Side-chain edits to a minibinder for a Clostridioides difficile protein

The target was a diguanylate cyclase domain-containing protein from Clostridioides difficile.

Target sequence: MDSETGLRNLKIFYNDVNMEISKSIRHNTDFSLMIVKLPYYGNLQTIFGENKTNKIVKYIGSNIIECTRNEDIIYSLQKDMIGILMPNTSLEGSKVVKDRIKKRIKELNLDLNNRGKYVNIDVKIAFLQYKSSFGDSINFKNIVEEELQYDV

Starting binder sequence: SFEAEAREALTIFRNVAKDLGYDKKPRPISRDELLDLLESFIEVAPDEAEKERRRRIAAVVFEEIMNE

All structures described here, and all gains, losses and neutral effects, were computed rather than measured.

The first variant carried L35E, which put a carboxylate in place of the binder's Leu35, a helix 2 residue with no lasting contact with the target. With this edit, affinity was predicted to stay about the same. Glu35 also made no steady contact, which suggested that the position mattered little to recognition. The starting design remained the running best.

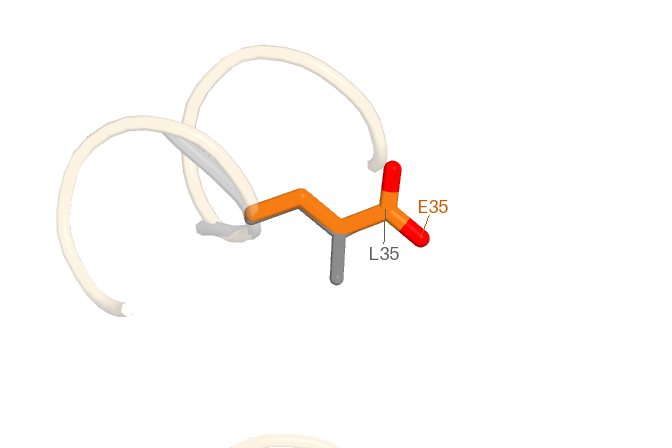
The L35E edit, with the old side chain in gray and the new one in orange; target residues, blue in the close-ups, lay too far away to be drawn here. Here and below, any dashes link polar atoms that lie close in one sampled model; some don't hold up in repeat predictions, and the text doesn't count them.

V44L lengthened the binder's Val44, in helix 2, which rested against the target's Phe48 and Gly49. In this variant, the binder's modelled hold on the target was weaker. Leu44 touched the same residues, but the binder's Asp36 lost its salt bridge to the target's Lys117, and its Ser40 lost a hydrogen bond to the backbone of the target's Ile47. The bulkier side chain may have nudged the helix away from these polar partners.

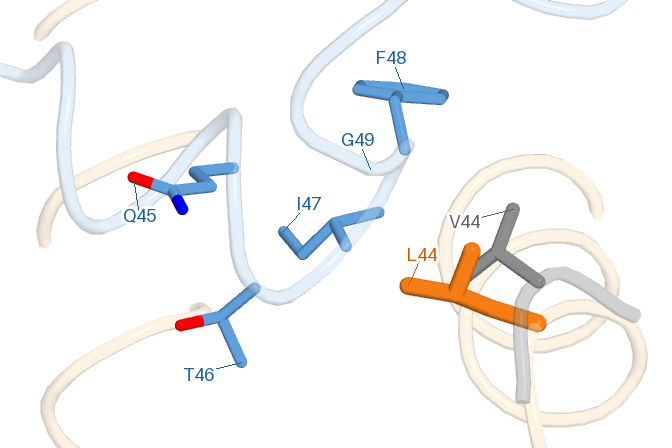
The V44L edit beside target residues Gln45 through Gly49.

K24M removed the charge of the binder's Lys24, a loop residue lying near another positive side chain, the target's Lys106. In terms of predicted binding, this was a large step backward from the running best. The variant could not be placed on the target with confidence. Relieving a repulsion would ordinarily help, so the contacts did not explain the loss.

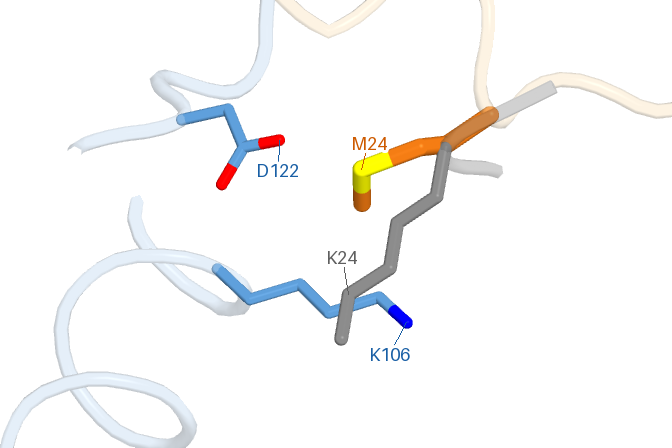
The K24M edit with the target's Lys106 and Asp122.

D32K reversed the charge of the binder's Asp32, in helix 2, which only grazed the target's Lys117. Relative to the running best, the edit gave a roughly equivalent binder in the calculations, and it was not kept. Lys32 sat near the like charge of the target's Arg115, and the backbone of the binder's Asp36 lost a hydrogen bond to the target's Asn113. A negative charge at position 32 was apparently dispensable.

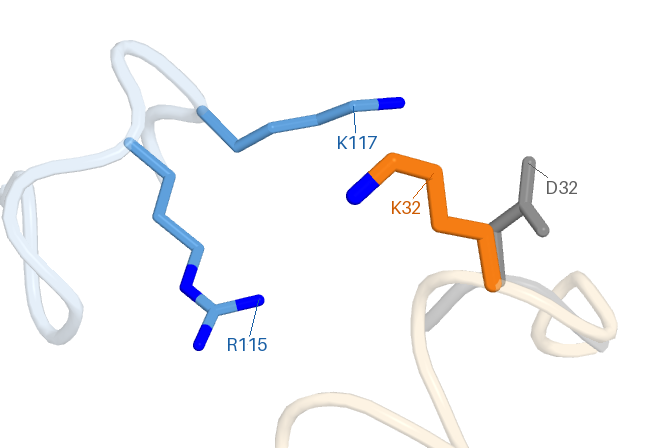
The D32K edit with the target's Arg115 and Lys117.

L37Q placed an amide at the binder's Leu37, a helix 2 residue nestled against the target's Ile47 and Phe48. In the predictions, the edit appeared to compromise binding severely. No reliable arrangement of the complex emerged. Glutamine is costly to bury without hydrogen-bond partners, and these two nonpolar target side chains probably required a hydrophobic neighbor.

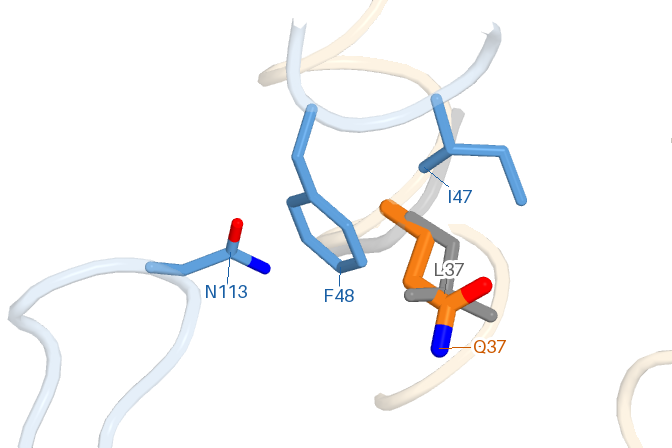
The L37Q variant laid onto the earlier design's pose, with the target's Ile47, Phe48 and Asn113.

D32I replaced the binder's Asp32, at the fringe of the target's Lys117, with a branched hydrocarbon. With this edit, affinity was expected to fall sharply. The binder's position on the target became uncertain. Since lysine had been tolerated, loss of the acid was an unlikely cause; a nonpolar, beta-branched residue may have suited this helical site and its charged surroundings poorly.

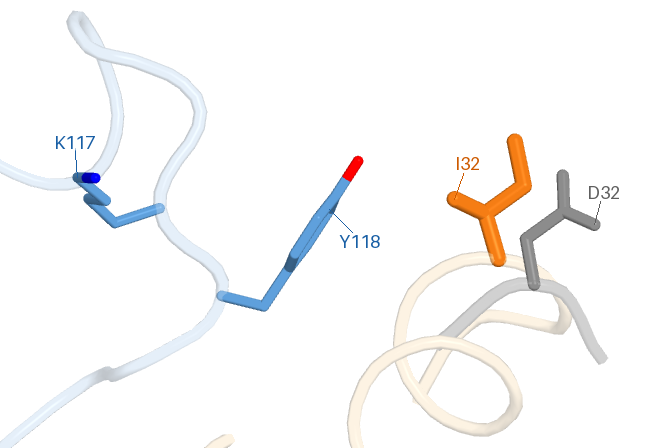
The D32I edit with the target's Lys117 and Tyr118.

F41H altered the binder's Phe41, in helix 2, which lay against the target's Thr46 and shared a backbone-to-backbone hydrogen bond with the target's Ile47. In this variant, the binder's predicted hold was far weaker. There was no trustworthy bound structure from which to read new contacts. The smaller, more polar imidazole probably could not replace the packing of a six-membered ring.

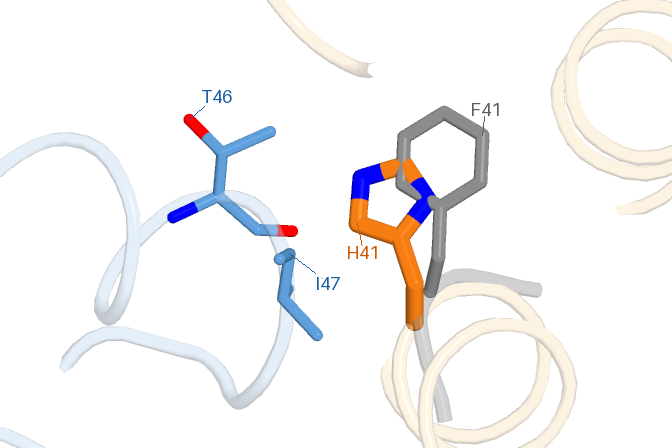
The F41H variant laid onto the earlier design's pose, with the target's Thr46 and Ile47.

F41S exchanged the same binder ring, the neighbor of the target's Thr46, for a short hydroxyl side chain. For binding, this was computed to be a major setback from the running best. Again the complex could not be modelled with confidence. Serine has the same backbone groups as phenylalanine, so the loss pointed to the side chain, whose bulk may have supported the interface, the binder's fold or both.

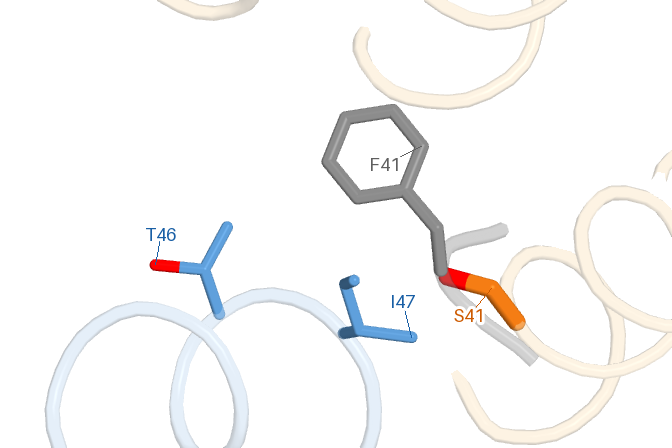
The F41S variant laid onto the earlier design's pose, with the target's Thr46 and Ile47.

S40A removed the hydroxyl of the binder's Ser40, a helix 2 residue that hydrogen-bonded to the backbone of the target's Ile47 and touched its Phe48. Relative to the running best, the edit made a poorer predicted binder. Ala40 still met Phe48, but the hydrogen bond was gone, and the target's Ile47 gained packing from the binder's Phe41 while losing that of Leu37. Nonpolar contact seemingly could not repay the loss of a well-placed polar bond.

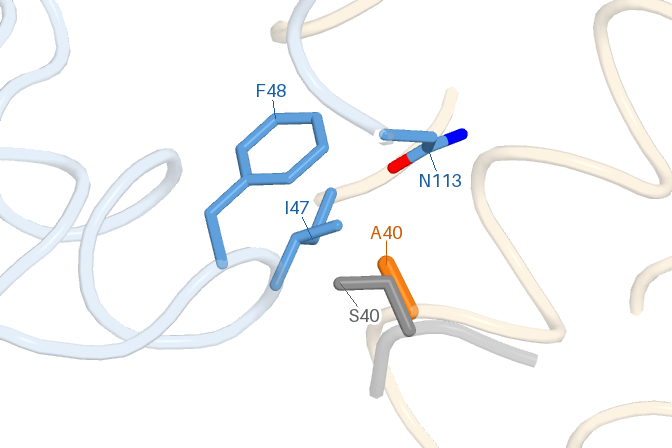
The S40A edit with the target's Ile47, Phe48 and Asn113.

K25D reversed the charge of the binder's Lys25, a loop residue without a persistent partner on the target. By the calculations, the edit appeared to boost binding, and the variant became the running best. Asp25 had no steady partner either, so direct contacts did not account for the gain. A shift in the loop's preferred shape, or in long-range electrostatics, was possible.

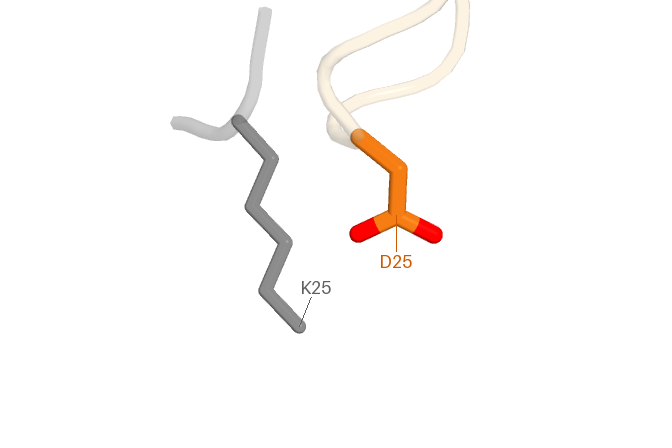
The K25D edit, with the old binder laid onto the new pose and no target residue near enough to be drawn.

D23G, made with K25D in place, removed the side chain of the binder's Asp23, a loop residue that brushed the target's Tyr118 and Asn120. With this edit, affinity was predicted to decrease. Gly23 made no stable contact. The binder's Leu20 gained packing against the target's Phe48 and Leu112, but the target's Asn120 lost both its backbone hydrogen bond with the binder's Gly21 and its contact with the binder's Lys24. Glycine may have left the loop too flexible.

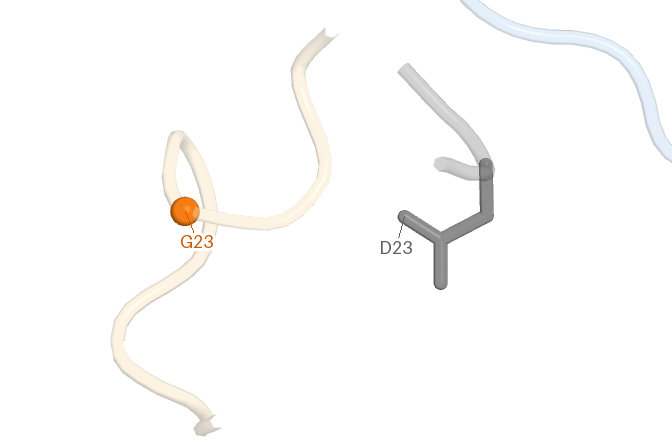
The D23G edit, with the old binder laid onto the new pose and no target residue within drawing range.

D32P introduced proline into helix 2 at the binder's Asp32, which lightly touched the target's Lys117. In this variant, the computed hold on the target was weaker. Pro32 had no regular partner, and the binder's Gly21 and Lys24 again let go of the target's Asn120. Elsewhere the binder's Leu20 reached the target's Tyr40, while the target's Lys117 gained packing from the binder's Tyr22 and a salt bridge from its Glu33. Taken with the lysine and isoleucine variants, the result suggested that position 32 preferred a polar residue compatible with a helix.

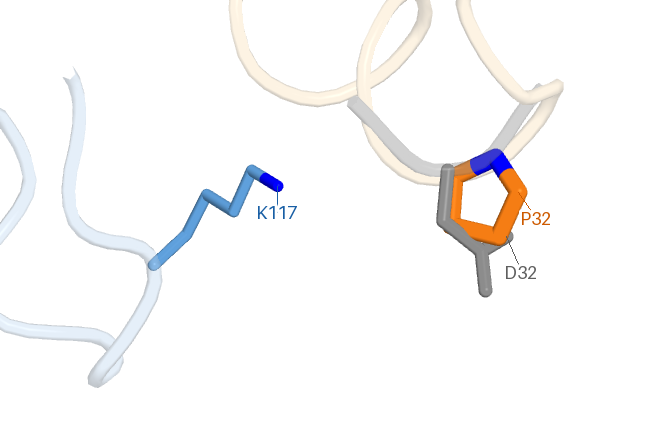
The D32P edit with the target's Lys117.

D19E added a methylene to the binder's Asp19, in helix 1, which leaned on the target's Tyr40. In terms of modelled binding, this was a step backward from the running best. Glu19 touched the target's Pro39, Tyr40 and Leu44. The binder's Asn15 gained contact with the target's Tyr40 and a hydrogen bond to its Asn43, and the binder's Val16 reached the target's Leu44, but the loop contacts with the target's Asn120 were lost. Pushing a carboxylate farther into largely nonpolar surroundings may have cost more than the added contacts returned.

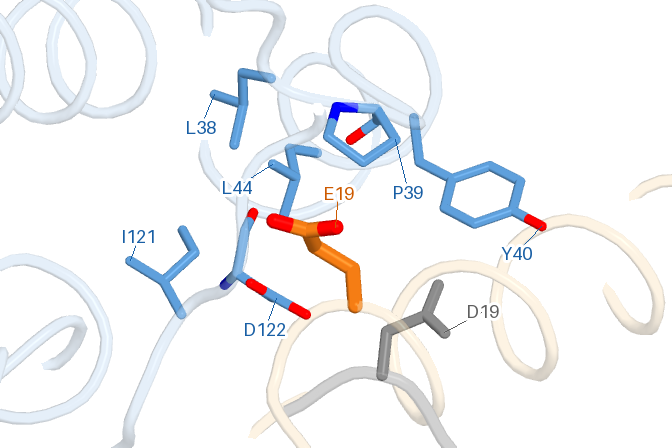
The D19E edit with the target's Leu38, Pro39, Tyr40, Leu44, Ile121 and Asp122.

D19Y put a phenol in place of the same binder aspartate, next to the target's Tyr40. Relative to the running best, the edit made a better predicted binder, and it was carried forward with K25D. Tyr19 fitted against the target's Pro39, Tyr40, Ile121 and Asp122 and hydrogen-bonded to the backbone of Asp122. The binder's Asn15 and Val16 made the same gains as with glutamate and the same loop contacts disappeared, as did the backbone hydrogen bond from the binder's Asp36 to the target's Asn113. Because the two variants shared most of these shifts, the advantage probably lay in tyrosine itself, with an uncharged ring for packing and a hydroxyl to pair with the target's backbone.

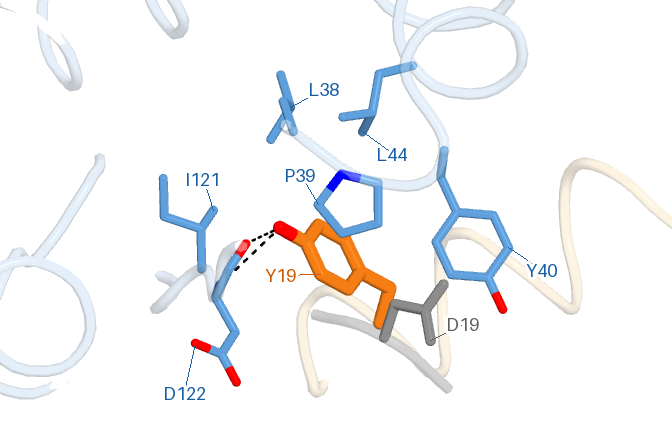
The D19Y edit with the target's Leu38, Pro39, Tyr40, Leu44, Ile121 and Asp122.

E39P replaced the binder's Glu39, a helix 2 residue salt-bridged to the target's Arg115. In the predictions, the edit appeared to compromise binding. Pro39 scarcely reached Arg115. The binder's Ser40 traded its hydrogen bond to the target's Ile47 for simple packing, and the binder's Tyr22 left the target's Val119, although the binder's Tyr19 added contacts with the target's Leu38 and Leu44. The lost ion pair and distortion of the helix by proline could both have contributed.

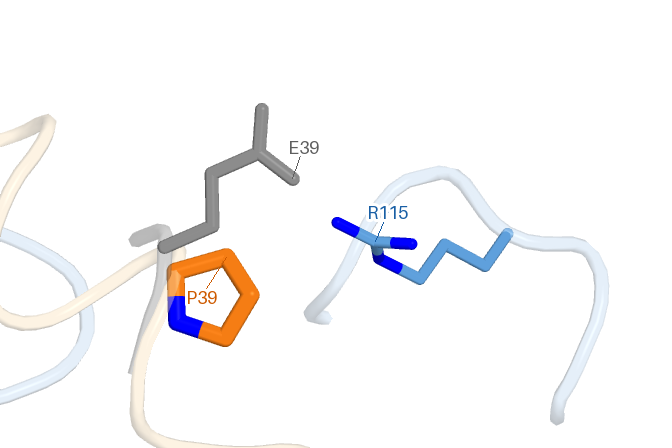
The E39P edit with the target's Arg115.

F41Y added a hydroxyl to the binder's Phe41, which touched the target's Thr46 and was hydrogen-bonded, backbone to backbone, to its Ile47. With this edit, affinity was predicted to increase, and the variant became the running best. Tyr41 kept both interactions and added none, leaving the gain unexplained by contacts. Unlike histidine and serine, tyrosine preserved the six-membered ring that this position seemed to need.

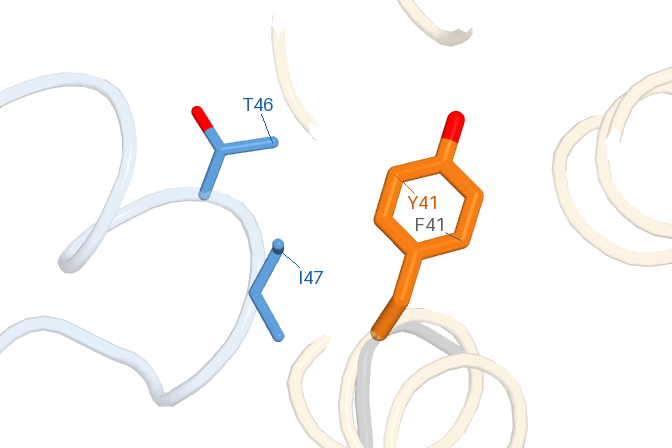
The F41Y edit with the target's Thr46 and Ile47.

The best design overall combined K25D, D19Y and F41Y. It was predicted to bind far better than the starting design, and its interface was modelled with confidence.

Final binder sequence: SFEAEAREALTIFRNVAKYLGYDKDPRPISRDELLDLLESYIEVAPDEAEKERRRRIAAVVFEEIMNE

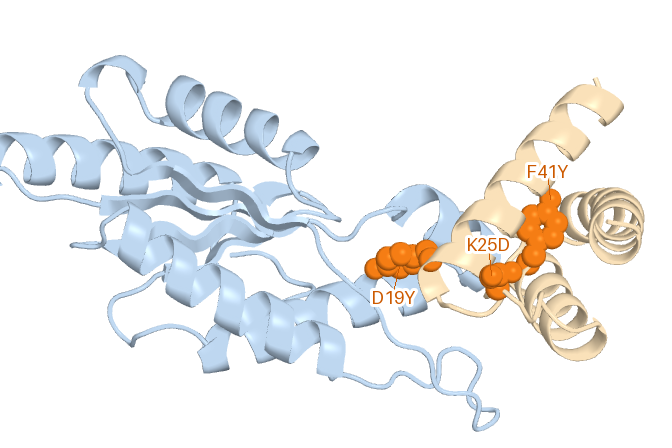
The whole final complex, with the target in pale blue, the binder in pale orange and the side chains changed by D19Y, K25D and F41Y as orange spheres.

The predictions favored a binder that covered the target's Thr46, Ile47 and Phe48 with hydrophobic and aromatic side chains. On binder helix 2 this meant leucine at 37, phenylalanine or preferably tyrosine at 41, and valine rather than leucine at 44; Ile12, Phe13, Val16 and Leu20 of helix 1 completed the cover but were never varied. Binder position 19 did best with a tyrosine that reached the target's Pro39, Tyr40, Ile121 and Asp122. The favored polar residues were the binder's Ser40, bonded to the target's backbone, its Glu39, paired with the target's Arg115, and its Asp25, whose benefit seemed indirect. The binder edits to avoid were those that put a polar side chain at 37 or a smaller polar one at 41, removed the hydroxyl at 40, lengthened the acid at 19, or introduced proline at 32 or 39, isoleucine at 32, glycine at 23 or methionine at 24.